The target was a bacterial addiction module antidote protein of the HigA family.

Target sequence: MTSKSSIIIRRKTMPKRVGEPIHPGEILAEELEFMGINGVELATKIDVPKNRIYQIVNGERSITADTALRLGKFFGTGPRIWLKLQIAYDLDVASKQMGNVLNDIFTYEHQLT

Starting nanobody, numbered sequentially along its chain: EVQLVESGGGVVQPGGSLRLSCAASGFDIELYAMYWYRQAAGIERELIARINLNGLQEYVDSVKGRFTISRDNSENTMYLQMNSLRAEDTGLYYCAKRGGKKSPGPNGKIWGQGTLVTVSS

Predicted structure:
């Protein structure tokens, strides 16, 4: 009667992170340095408070969709790359904090009976 | 695990060409600025080319017009096409990625092992 009567449990070792997590603000700061533009100039050009830029560059503030759209327009990259950078950072940080916690969570596998 | 592996170095005569590769693993190469550095004997590593996250290419004057940085995101690989090579281009070539703020690597970057380019007659 049950079509999903078995679940295969497979233990996985979570990969250890190498290298320090990179906040998207570090990438933003690097791009500004190469362009010769400071944070105040960027804030003016994309119409945001300068404190938002300072917090992002210092790794204190996440890049939201609103900020990603503004940066995407200014840099000509579109917004998605900025959000992908934020996602990569968040995953890197969380993975380091979790250590081996995920090793006890088994990937669901569906088997035909 | 972040890893960068350079290849394609070798011995070439002046005026010749080489194509260096930098295969990346453990991250998406499209998301970060990527760098080529070179190091001549007894000298600090020098930045020679950069490709940023929007594809903008930047070069030092000594290689501008002769070297081309590029990347293939589907292969997760960066390249350096080196044309019109000169004896002064001899050195160990490194690809690099920005490390985190507290990264212990030189210049705060994650480095490959380097690939040797020798330009001699």
């Amino acid at each position: 009667m049950t079509s999903k009567s078995s679940i295969i449990i497979r233990r996985k070792t979570m990969p250890k992170r190498v290298g320090e997590p990179i906040h998207p603000g570090e990438i933003l700061a690097e791009e500004l340095e190469f362009m010769g533009i400071n944070g105040v100039e960027l804030a003016t050009k994309i119409d945001v408070p300068k404190n938002r830029i300072y917090q992002i560059v210092n790794g204190e503030r996440s890049i939201t969709a609103d900020t990603a759209l503004r940066l995407g327009k200014f840099f000509g990259t579109g917004p998605r790359i900025w959000l992908k950078l934020q996602i990569a950072y968040d995953l890197d940080v969380a993975s380091k904090q979790m250590g081996n916690v995920l090793n006890d969570i088994f990937t669901y596998e569906h088997q035909l009976t | 695990e972040v890893q960068l592996v350079e290849s394609g170095g070798g011995v070439v005569q002046p005026g010749g060409s080489l194509r260096l590769s930098c295969a990346a693993s453990g991250f998406d190469i499209e998301l970060y600025a990527m760098y080529w550095y070179r190091q001549a004997a007894g000298i600090e590593r020098e930045l020679i080319a950069r490709i940023n996250l929007n594809g903008l290419q930047e070069y030092v004057d000594s290689v501008k017009g002769r070297f081309t940085i590029s990347r293939d995101n589907s292969e997760n690989t960066m390249y350096l096409q080196m044309n019109s090579l000169r004896a002064e281009d001899t050195g160990l070539y490194y690809c690099a990625k920005r490390g985190g703020k507290k990264s212990p690597g030189p210049n705060g970057k994650i480095w490959g092992q380097g690939t040797l380019v020798t330009v001699s007659s």

All structures and binding outcomes here were computed, and none was measured.

The first mutant introduced N to F at position 52 and G to P at position 100, and the predicted verdict for binding was impairment. Binder N52, in CDR2, had hydrogen-bonded to target E31, while binder G100, in CDR3, had only grazed target E20, P21, I22 and E26. The mutant could not be placed reliably, so neither replacement could be singled out. The starting sequence remained the working design.

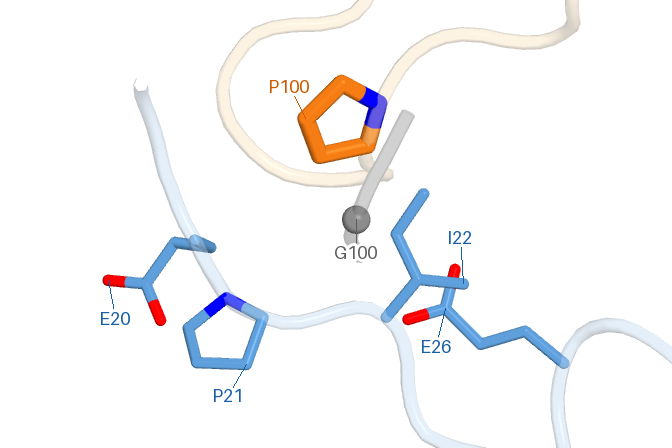
G to P at position 100, with the old residue gray, the new one orange, and target E20, P21, I22 and E26 blue. Here and below, any dashes link polar atoms that lie close in one sampled model; the text follows the consensus of the predictions, so the two can differ.

Once Y to F at position 32, Y to W at position 35 and R to Q at position 98 were in the sequence, predicted affinity was lower. In CDR1, Y32 had rested against target I22, I27 and L85, and Y35 had hydrogen-bonded to target E30. Binder R98 had made only glancing contact. Losing the Y35 hydroxyl may have mattered, but no dependable complex emerged to show it.

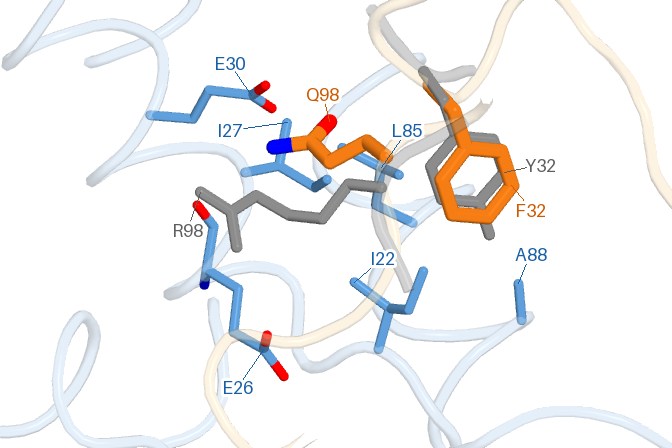
Y to F at position 32 and R to Q at position 98, overlaid on the earlier pose near target I22, E26, I27, E30 and L85.

Together, N to Y at position 54, G to S at position 100 and K to R at position 101 were predicted to benefit binding. Binder Y54 traded a hydrogen bond to the backbone of target F75 for packing against that residue, and S100 settled against target E20 and I22. Binder R101 kept its backbone hydrogen bond to target E26 and added one to the backbone of target V57. Salt bridges also appeared from binder R50 to target E30 and from binder R98 to target E33. With the credit undivided, all three replacements entered the working design.

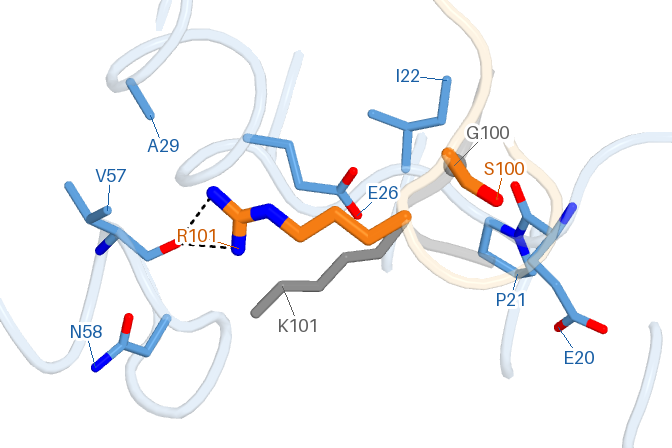
K to R at position 101 and G to S at position 100, with target E20, I22, E26 and V57.

With K to R at position 102, the binder was expected to bind about equally well. The arginine kept lysine's packing against target E20 and added a salt bridge to it, perhaps too exposed to water to repay much. The working design retained K102.

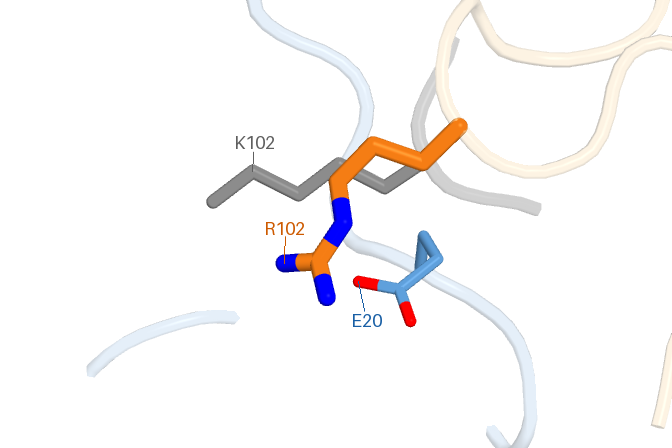
K to R at position 102, beside target E20.

The mutant with R to N at position 50, L to N at position 53 and R to Y at position 101 was predicted to bind far less tightly than the working design. Binder R50 had paired with target E30 and E31, and L53 had nestled among target I27, E31, I81, W82 and L85. That charge and hydrophobic surface were removed along with the arginine that had reached target V57. No trustworthy pose remained from which to apportion the loss.

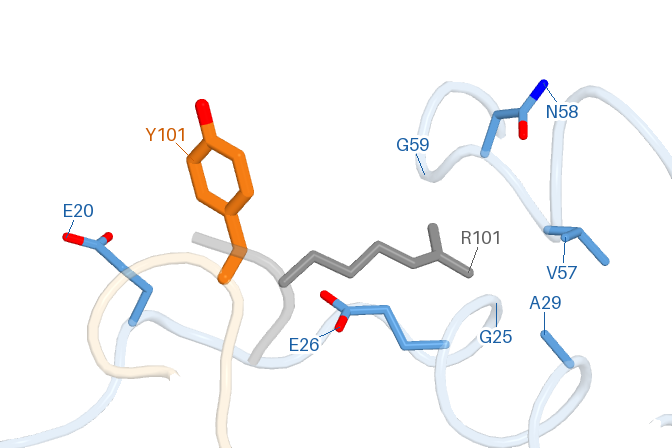
R to Y at position 101, overlaid on the earlier pose near target E26, A29, V57 and N58.

When L to S at position 31 was introduced, the computed verdict was impairment. Binder L31 had lain against target K84, whereas serine only brushed target I27 and L85. The small polar side chain probably could not replace leucine's nonpolar packing, and L31 stayed.

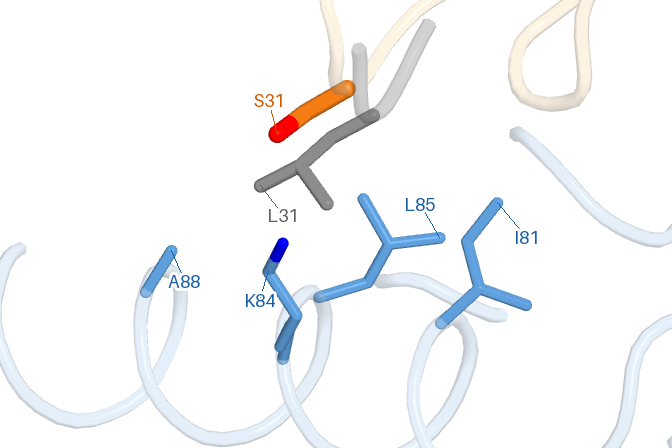
L to S at position 31, with target I81, K84, L85 and A88.

With R to L at position 50 and L to Q at position 53 in the sequence, modelled affinity was much lower. Binder L50 made no lasting contact where arginine had formed salt bridges, and Q53 exchanged hydrophobic packing for a hydrogen bond to target E31. The binder shifted, losing the hydrogen bonds from its Y35 and N52 to target E30 and E31, respectively. New contacts from binder Y54 and R98 apparently could not compensate, and either replacement might have driven the loss.

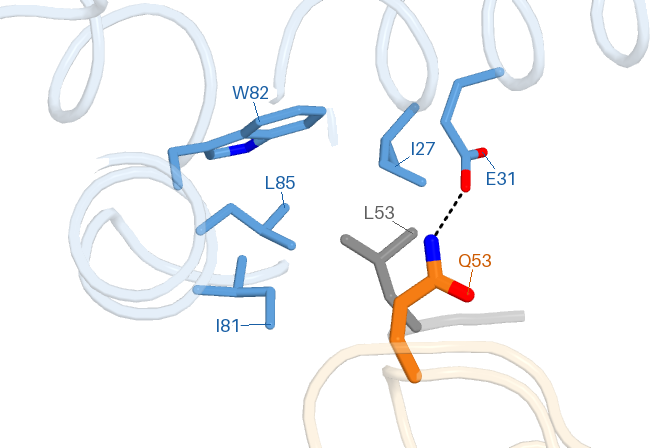
L to Q at position 53, among target I27, E31, I81, W82 and L85.

Pairing N to F at position 52 with R to K at position 101 was predicted to be detrimental. Binder F52 leaned on target F34 instead of hydrogen-bonding to target E31, and binder R50 lost its salt bridges. Binder K101 still held target E26 but no longer bonded to V57. Either change could have contributed, and neither was kept.

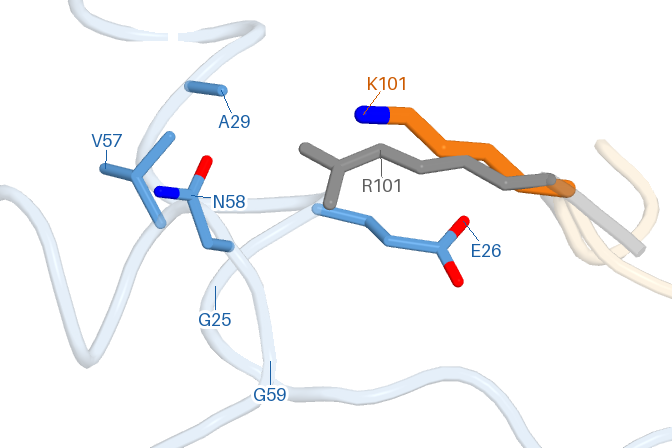
R to K at position 101, with target E26, A29, V57 and N58.

When N to F at position 52 was made alone, the binder was expected to bind worse. The ring again met target F34, the hydrogen bond to target E31 vanished, and binder R50 lost its salt bridges to target E30 and E31. This replacement was therefore sufficient for a loss, probably because it disturbed the polar network around those glutamates.

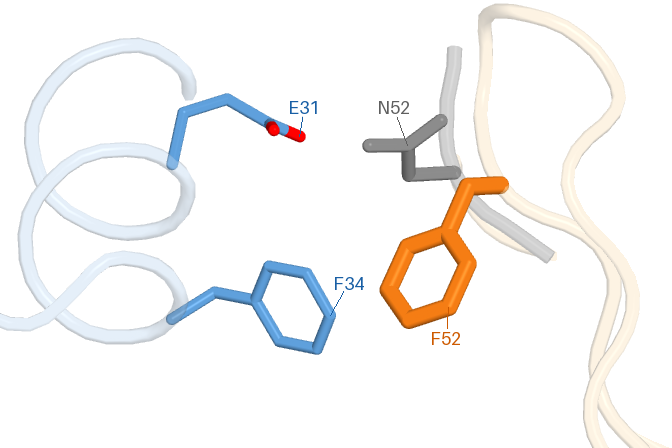
N to F at position 52, beside target E31 and F34.

The mutant with E to Y at position 58 was predicted to bind more tightly than the working design. The glutamate in CDR2 had scarcely reached target F34, whereas tyrosine packed against it. An aromatic ring presumably suited this nonpolar neighbour better than a carboxylate did, and Y58 joined the working design.

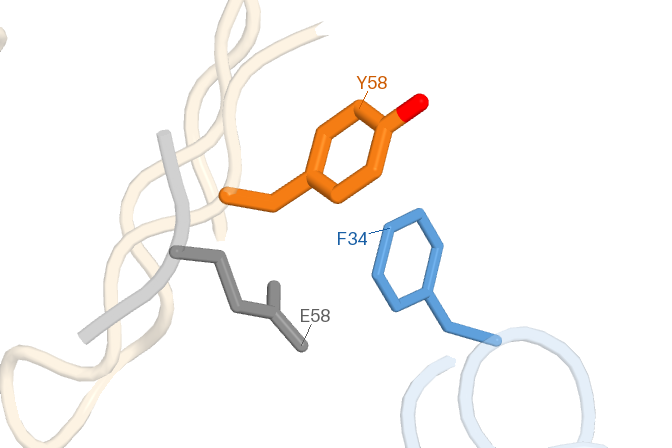
E to Y at position 58, beside target F34.

For N to F at position 52 with Y to N at position 54, the predicted verdict was impairment. Binder F52 touched target E31 and T77 but could not hydrogen-bond as asparagine had. Binder N54 bonded to the backbone of target G76 and gave up the packing against F75, while binder L53 withdrew from target I27 and E31. The smaller residue at 54 thus did not rescue the phenylalanine.

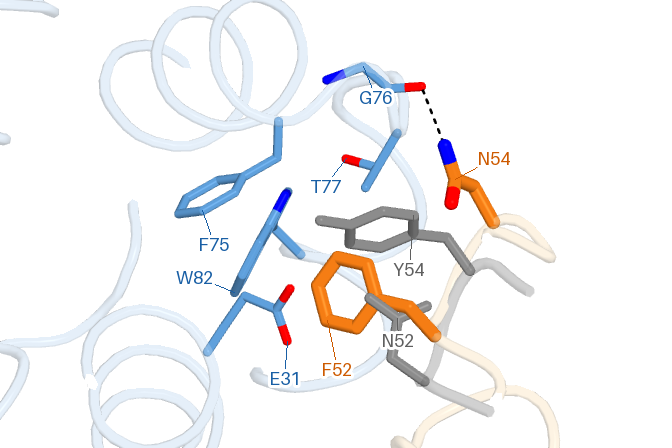
Y to N at position 54 and N to F at position 52, with target E31, F75, G76 and T77.

Once N to F at position 52 was placed alone in the working design, now carrying Y58, computed affinity was far lower. The ring pressed against target I27 and E31, the binder moved, and its L53 lost contact with those same residues. Phenylalanine seemed to crowd out its neighbour while again forfeiting the hydrogen bond to target E31.

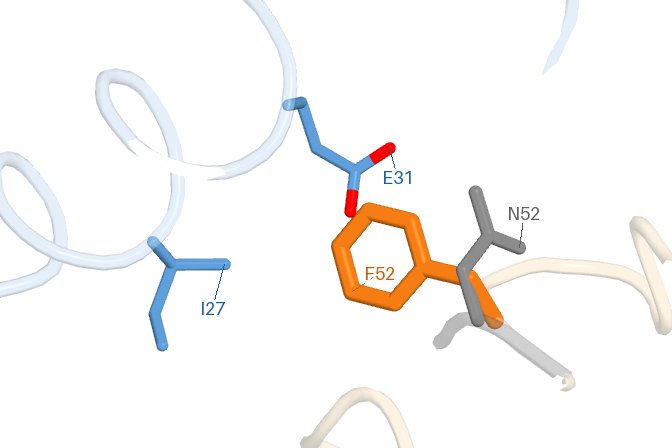
N to F at position 52, with the old binder overlaid on the new pose near target I27 and E31.

L to H at position 53 was predicted to be roughly neutral for binding. Histidine preserved leucine's contacts with target I27, E31, I81 and L85 and also reached W82. The site apparently accepted a somewhat polar ring so long as the packing survived. The working design kept L53.

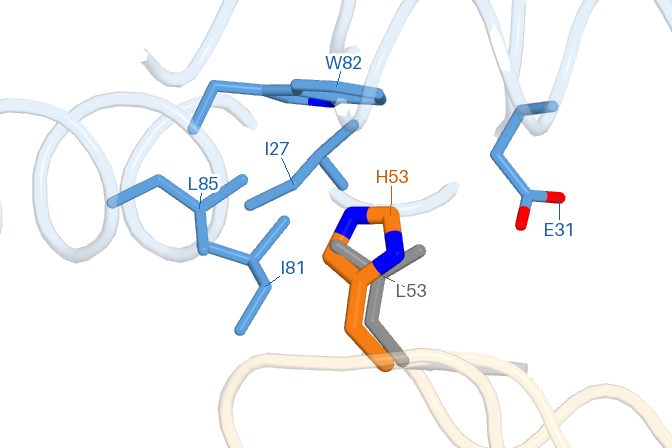
L to H at position 53, among target I27, E31, I81, W82 and L85.

With Y to N at position 54 made alone, the binder was expected to bind worse. Asparagine recovered its hydrogen bond to the backbone of target F75 but lost the ring's packing there. Nearby contacts rearranged, with binder L53 leaving target I27 and L85 and meeting W82. This reversal isolated a benefit of Y54 and suggested that packing was worth more here than the hydrogen bond.

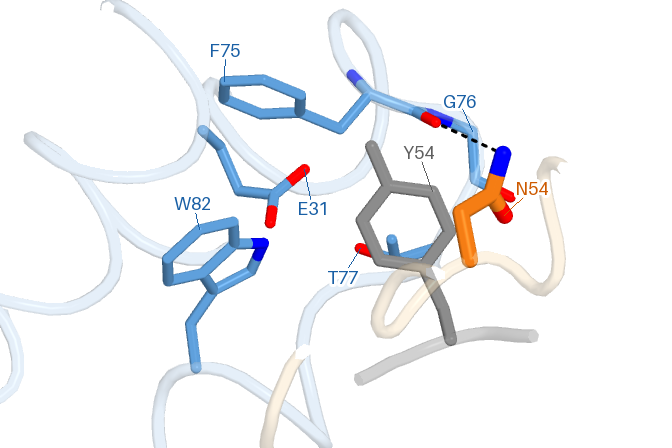
Y to N at position 54, with target F75, G76, T77 and W82.

The mutant with G to W at position 26 and D to S at position 28 was modelled as binding about as well as the working design. Binder G26 had skimmed target V18, whereas W26 hydrogen-bonded through its backbone to target R17. Position 28 had no stable contact before or after, and binder R101 gained packing against target N58. The added contacts brought no evident advantage, and neither replacement was kept.

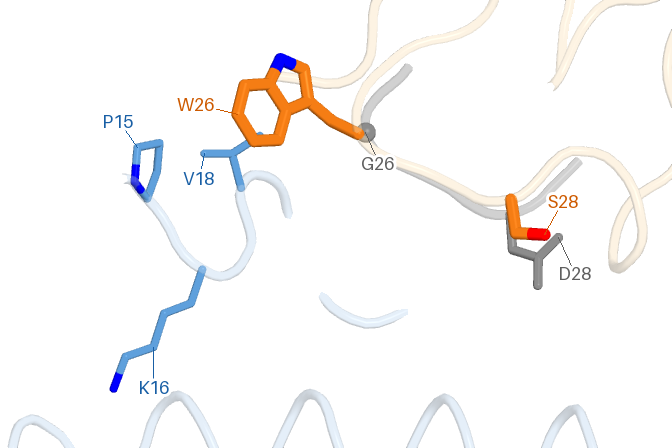
G to W at position 26 and D to S at position 28, near target P15, K16 and V18.

When Y to F at position 32 and G to A at position 99 were introduced, the predicted verdict was improvement. Binder F32 lay against target I22 and I27 as tyrosine had, and A99, like glycine, hardly met target E26. Framework residue V2 gained packing against target V18, but the contacts at the replaced positions did not explain the result. Removing a hydroxyl beside nonpolar residues or stiffening CDR3 might have helped. Both replacements were kept.

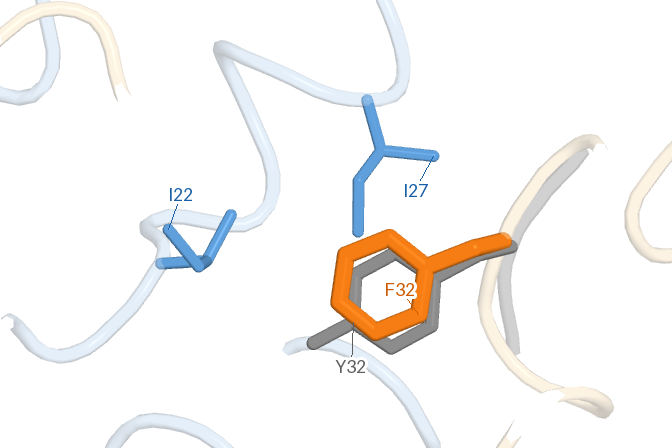
Y to F at position 32, beside target I22 and I27.

This mutant was the best design overall, with a confidently modelled interface and predicted binding far better than at the start. It carried the new residues F32, Y54, Y58, A99, S100 and R101.

Final sequence: EVQLVESGGGVVQPGGSLRLSCAASGFDIELFAMYWYRQAAGIERELIARINLYGLQYYVDSVKGRFTISRDNSENTMYLQMNSLRAEDTGLYYCAKRASRKSPGPNGKIWGQGTLVTVSS

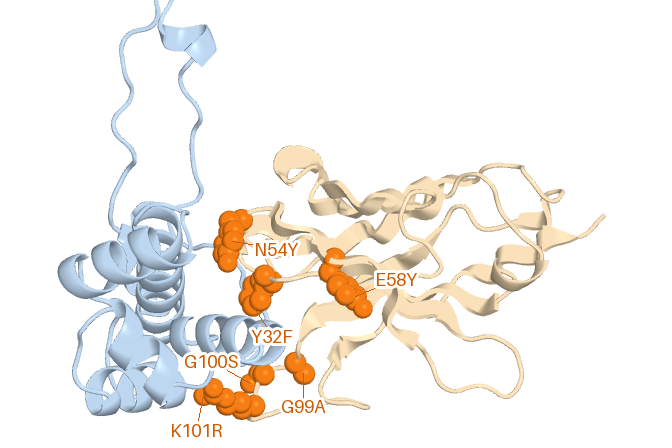
The final complex, with the target pale blue, the binder pale orange and the side chains that differ from the start as orange spheres.

The predictions favored a binder that met the target's acidic helix with positive charges and hydrogen-bond donors. Binder R50 paired with target E30 and E31, Y35 bonded to target E30, N52 to target E31, and R98 paired with target E33. Binder R101 linked target E26 and the backbone of V57.

Around this polar centre, they favored nonpolar packing: leucine at binder position 31 against target K84 and L85, an aromatic ring at 32 against target I22 and I27, and leucine or histidine at 53 among target I27, I81 and L85. Tyrosines at 54, against target F75 and T77, and at 58, against target F34, each had the support of a single replacement.

The predictions disfavored phenylalanine at binder position 52 in every setting tried, as well as serine at 31 and asparagine at 54, and strongly disfavored the mutants that gave up R50 and L53 together. Extra polar contacts from positions 26 and 102 brought no clear predicted gain.